# Side-chain requirements of a minibinder for a Brevibacillus YolD-like protein

The target was a YolD-like family protein from Brevibacillus.

Target sequence: MEKRTKLNDLFGSMRLVLPEHREWYLKHRRELSLLPKPDLDHDEIMAINYKLTDSKRYSFELTVTYWRRVSENGGEFQTVKGVAKAFDTVMKQVRIEEENGEWTWLDFGNIASVTD

Starting binder sequence: SMTRKDLLQFYKDLRAASGKGNIARIKEIVDEIRAKAGSPGVDAIIDDYLAELAKLTGVDDRYALNQKLAAKIVEEYFN

All structures and binding effects described here were predicted by computation, and none was measured.

## The helices facing target D88

Round 1 introduced R15Q into helix 1 of the binder. R15 had formed a salt bridge with target D88, hydrogen-bonded to Q93 and rested against M91 and W105. Should the binder carry R15Q, the prediction ran, its affinity would fall steeply. The variant could not be placed reliably on the target. Glutamine is shorter than arginine and uncharged, so it probably lost both the reach and the ion pair.

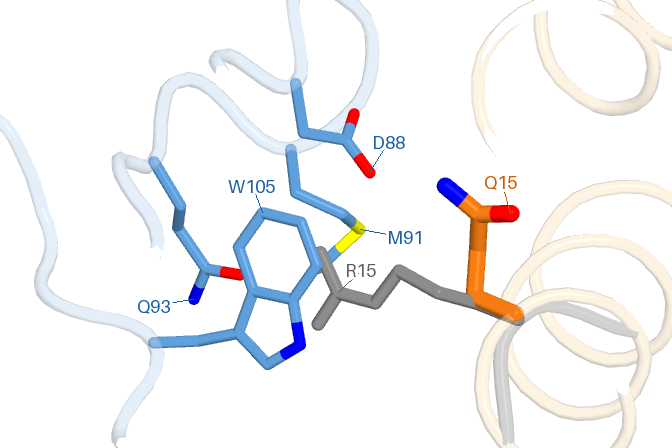
R15Q overlaid on the earlier pose, with the old side chain in gray, the new one in orange and target D88, M91, Q93 and W105 in blue. In every panel, a dashed line is a polar contact in that particular model; the text goes by what most predictions agree on, which may be fewer bonds.

Round 2 combined Y11M in helix 1 with D60E in helix 4. Y11 had hydrogen-bonded to target D88 and lain against D88, V90 and M91, while D60 had paired with target R95. This variant, set against the starting design, was a far weaker predicted binder. No dependable complex emerged. Methionine lacks tyrosine's ring and hydroxyl, whereas glutamate retains aspartate's charge, making Y11M the likelier but unproven cause.

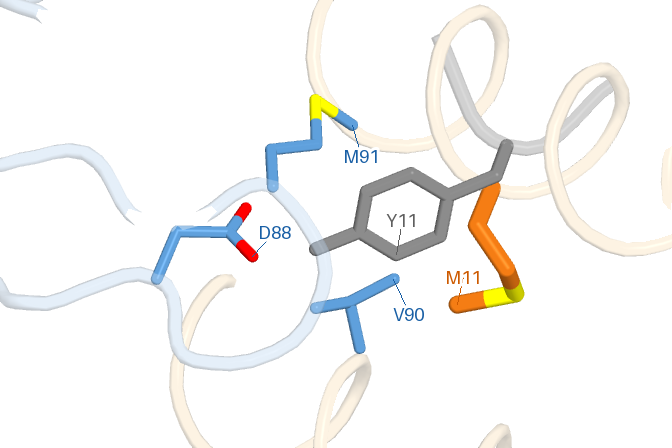
Y11M beside target D88, V90 and M91.

Round 3 made R4E in helix 1 and Q67M in helix 4. R4 had no lasting contact with the target. Q67 had hydrogen-bonded to T89 and to the backbone of F87 and T89, and had touched D88 and V90. The binder bearing both mutations was predicted to engage the target more tightly than the starting design, and both were carried forward. E4 made no regular contact, while M67 lay against D88, T89 and V90 without the hydrogen bonds. A flexible nonpolar chain may have suited this surface better than an amide, although the two mutations were never separated.

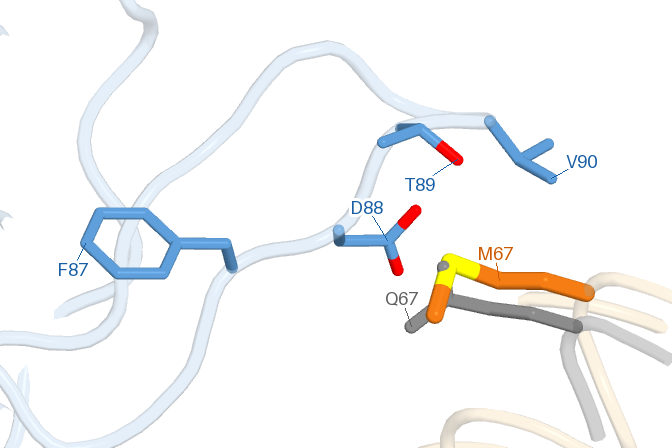
Q67M with target F87, D88, T89 and V90.

Round 4 tested K12F in helix 1, where the lysine had leaned on target M91. With this mutation, computed affinity dropped far below that of the best design so far. The binding mode became uncertain. Phenylalanine often packs well with methionine, so the earlier contact did not explain the loss; the ring's bulk or the missing charge may have mattered.

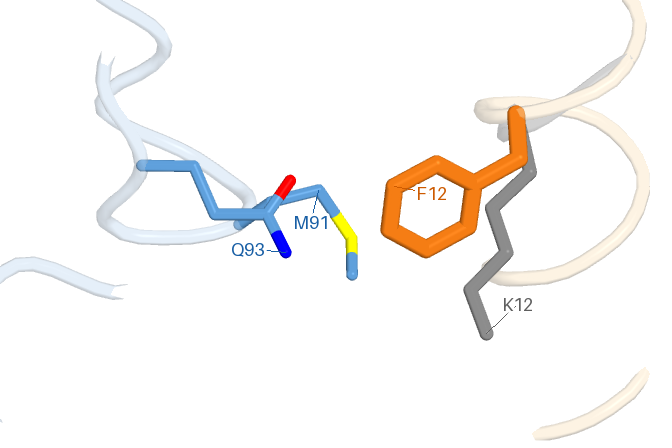
K12F superimposed on the earlier pose, near target M91 and Q93.

Round 5 paired R15Y with M67F. Binder R15 had held its salt bridge to target D88, its hydrogen bond to Q93 and its contact with W105, and M67 had covered D88, T89 and V90. Compared with the best design so far, the variant was predicted to be a much weaker binder. It had no trustworthy docked position. Tyrosine could not replace the positive charge, and a rigid ring at 67 may have fitted poorly, but their shares of the loss were unknown.

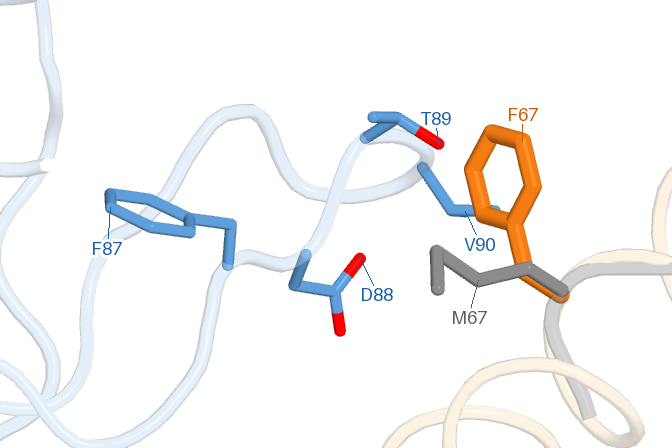
M67F overlaid on the earlier pose, with target F87, D88, T89 and V90.

## Helix 1 and its surroundings

Round 6 made N22D in a binder loop, at a residue with no persistent target contact. The binder bearing N22D was modelled as engaging the target about as tightly as the best design so far, and the mutation was not retained. D22 likewise stayed clear of the target, which probably explained the indifference. Elsewhere, binder D60 regained its salt bridge to target R95, and Y63 gained packing with R95 while losing it with A86.

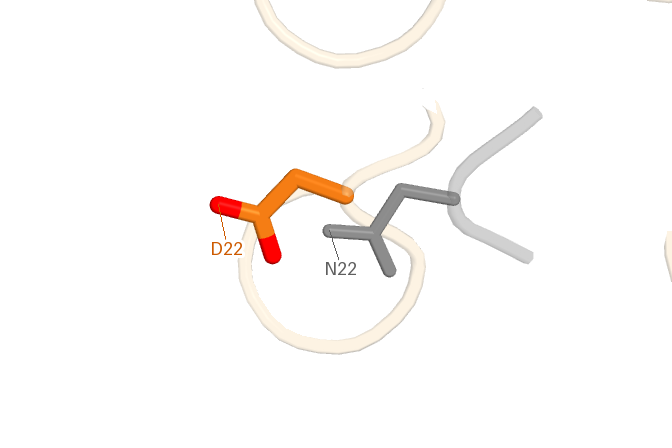
N22D, with no target residue near enough to be drawn.

Round 7 introduced L8F and R15I, both in helix 1. L8 had touched target M91, and R15 had engaged D88, Q93 and W105. Should the binder carry this pair, its affinity was expected to fall sharply. No convincing arrangement of the two proteins was found. Isoleucine offers neither a charge nor a side-chain hydrogen bond, so the result resembled the earlier replacements of R15 and said little about F8.

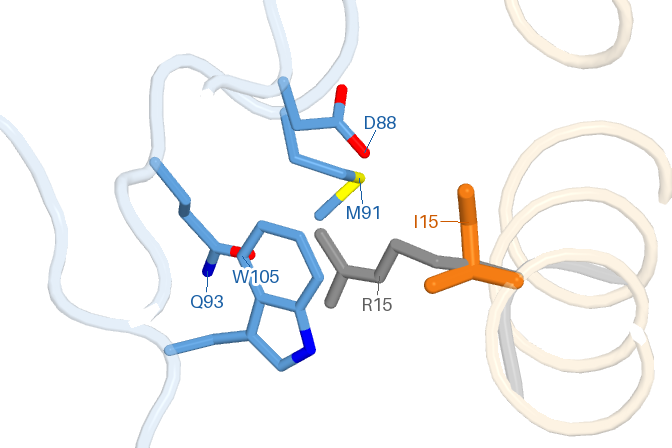
R15I placed on the earlier pose, among target D88, M91, Q93 and W105.

Round 8 combined Y11V with D60S. Y11 had hydrogen-bonded to target D88 and contacted D88, V90 and M91; D60 was at this stage paired with target K56. Against the best design so far, this variant was a far weaker binder in the prediction. Its position on the target was unresolved. Valine was probably too short to span the tyrosine's site, and serine removed an ion pair, so either could have contributed.

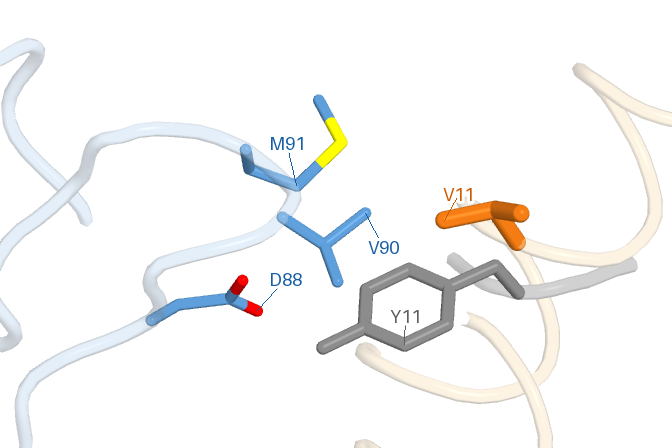
Y11V overlaid on the earlier pose, beside target D88, V90 and M91.

## The target strands and the V90–M91 loop

Round 9 tested Y63M in helix 4. The tyrosine had rested against target A86 and W105 and hydrogen-bonded to R95. The binder bearing Y63M was predicted to engage the target less tightly than the best design so far. M63 only grazed R95 and W105. A flat ring probably covered these broad arginine and tryptophan side chains better than a slender thioether could.

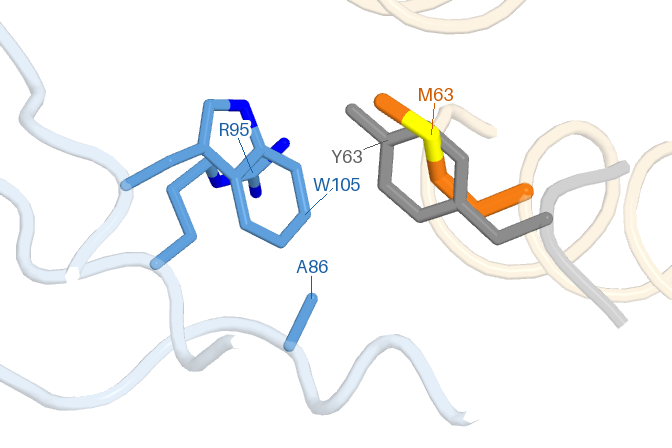
Y63M with target A86, R95 and W105.

Round 10 removed two hydroxyl groups through Y11F and Y63F. Y11 had hydrogen-bonded to target D88 while contacting V90 and M91, and Y63 had hydrogen-bonded to R95 while contacting A86 and W105. With both mutations, predicted affinity fell a long way. The complex could no longer be modelled with confidence. Since both rings remained, at least one hydroxyl appeared important, but this round could not show which.

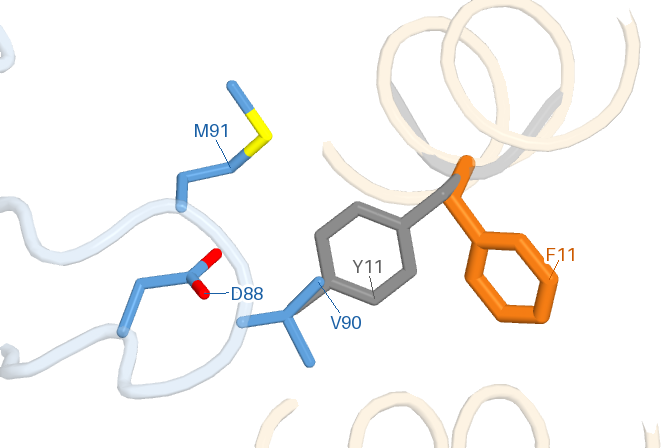
Y11F superimposed on the earlier pose, with target D88, V90 and M91.

Round 11 made L8P and Y11E in helix 1. L8 had lain against target M91, and Y11 against D88, V90 and M91, with its hydrogen bond to D88. The variant, set against the best design so far, was a much weaker computed binder. No reliable binding geometry was obtained. Proline tends to disrupt helices, and glutamate would bring a negative charge toward D88; either might have sufficed.

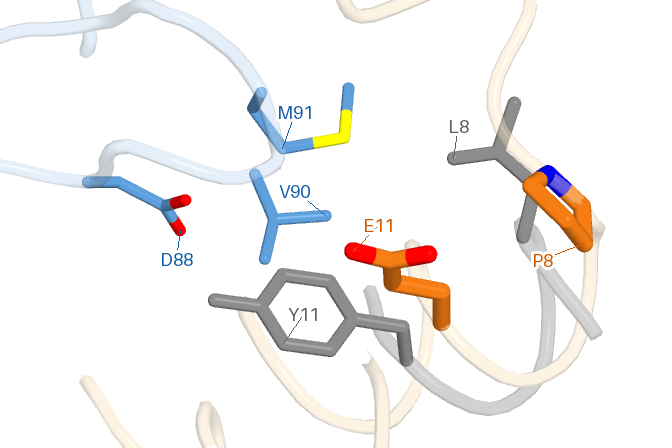
Y11E and L8P overlaid on the earlier pose, near target D88, V90 and M91.

Round 12 tested Y63F alone, at the tyrosine that had contacted target A86 and W105 and hydrogen-bonded to R95. The binder bearing Y63F was predicted to engage the target more tightly than the best design so far, which it replaced. F63 lay against R95 and W105, and binder D60 recovered its salt bridge to R95. Meanwhile, binder L8 lost its packing with M91, and M67 with T89 and V90. Position 63 thus seemed to need a ring but no hydroxyl, which pointed to Y11F as the cause of the loss in round 10.

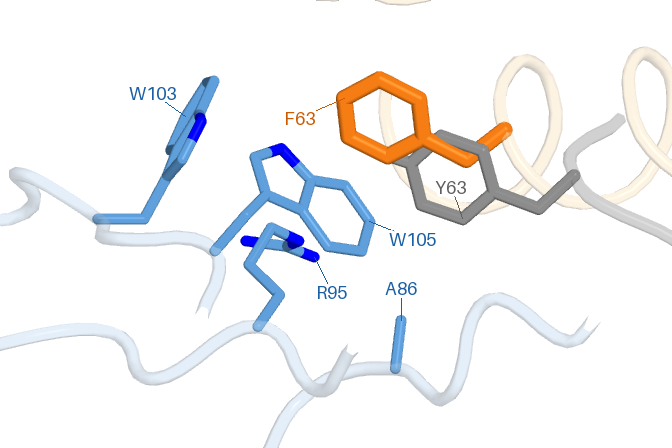
Y63F with target A86, R95, W103 and W105.

## The margins and core of the interface

Round 13 paired G19A in helix 1 with D60E. G19 had just brushed target W103, and D60 had formed the salt bridge with R95. Should the binder carry these mutations, its affinity was predicted to fall below that of the best design so far. A19 still only brushed W103 and E60 kept the salt bridge, so the contacts did not explain the decline, and neither mutation could be singled out.

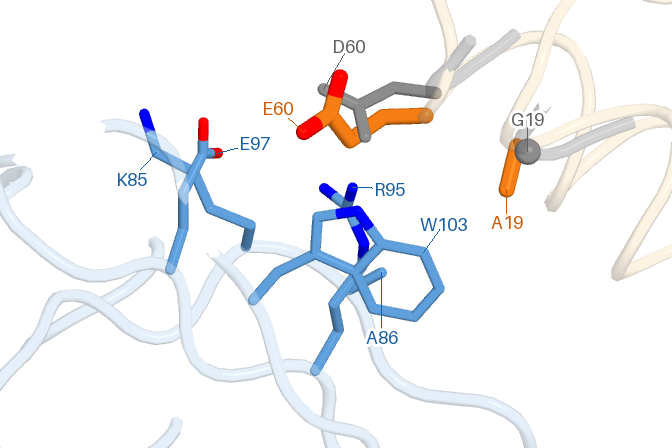
D60E and G19A with target K85, A86, R95, E97 and W103.

Round 14 introduced K27R in helix 2 and A70Y in helix 4. K27 had made no sustained target contact, and A70 had scarcely reached target V90. Relative to the best design so far, the variant was a stronger predicted binder, and both mutations were kept. R27 remained uninvolved, whereas Y70 settled against V90. The larger side chain plausibly buried more of this hydrophobic loop residue, though A70Y was not tested alone.

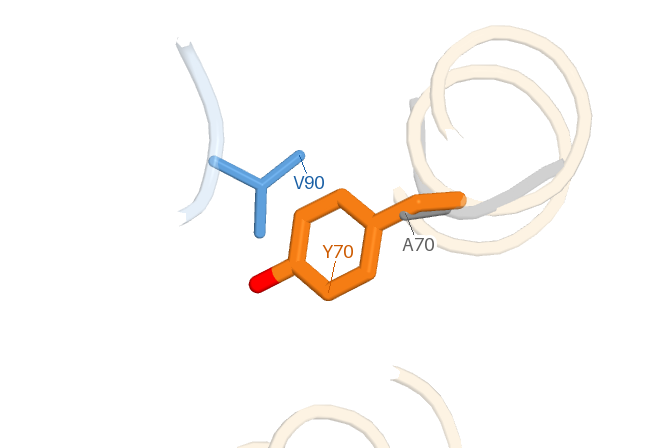
A70Y beside target V90.

Round 15 combined N22D with G41A in helix 3; neither original residue had consistently touched the target. The binder bearing them was expected to engage the target about as tightly as the best design so far, and neither was adopted. Both new side chains also lacked regular contacts, in keeping with the similar result for N22D alone.

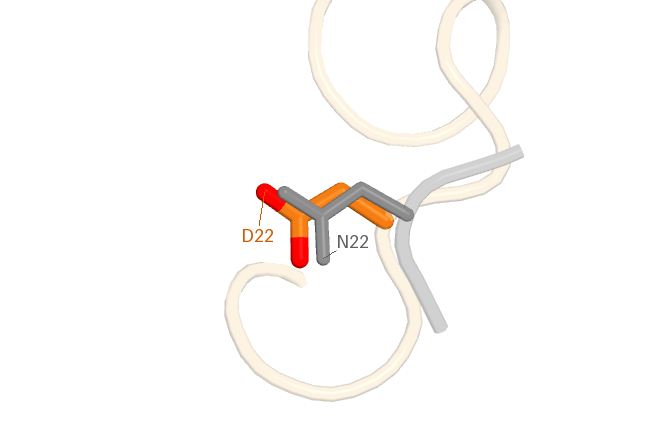
N22D, with no target residue within drawing distance.

Round 16 made L8F and R15Q. L8 now had only marginal contact with target V90 and M91, while R15 still engaged D88, Q93 and W105. With this pair, computed affinity fell far below that of the best design so far. The variant found no well-defined place on the target. R15Q alone had done the same in round 1, so losing the arginine was probably explanation enough.

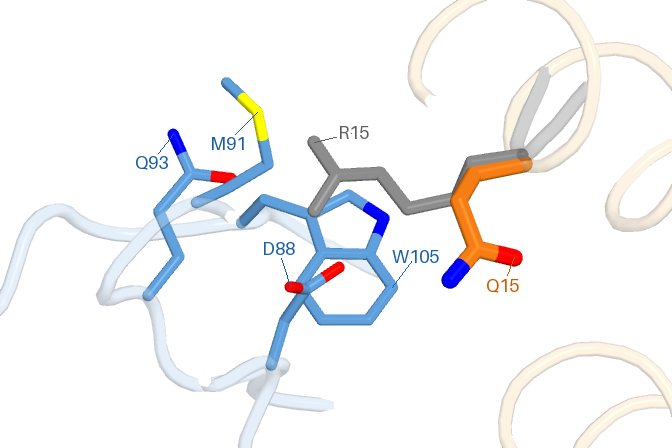
R15Q overlaid on the earlier pose, with target D88, M91, Q93 and W105.

## The binding surface as a whole

The best design overall came from round 14 and carried R4E, K27R, Y63F, Q67M and A70Y. It was predicted to bind far more strongly than the starting design, through a confidently modelled interface.

Final binder sequence: SMTEKDLLQFYKDLRAASGKGNIARIREIVDEIRAKAGSPGVDAIIDDYLAELAKLTGVDDRFALNMKLYAKIVEEYFN

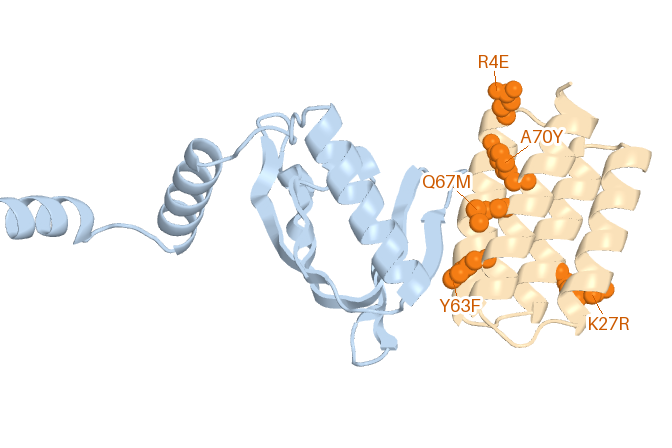
The final complex, with the target in pale blue, the binder in pale orange and the side chains that differ from the start as orange spheres.

The predictions favored a binder that met target D88 with two residues from helix 1. Arginine at 15 supplied the salt bridge and also reached Q93 and W105, while tyrosine at 11 supplied a hydrogen bond and covered V90 and M91. Beside them, lysine was preferred to phenylalanine at 12, against M91.

On helix 4, they favored phenylalanine at 63 against target R95 and W105, with aspartate at 60 pairing with R95. Methionine at 67 against D88 and tyrosine at 70 against V90 were also favored, although each arrived with a second mutation.

The changes to avoid, on these predictions, were removing the charge at binder position 15, removing the hydroxyl at 11 and removing the ring at 63. Proline or phenylalanine at 8, alanine at 19, glutamate or serine at 60 and phenylalanine at 67 appeared only in unfavorable combinations, so their individual costs remained uncertain. The mutations at 22 and 41, away from the target, offered no predicted gain.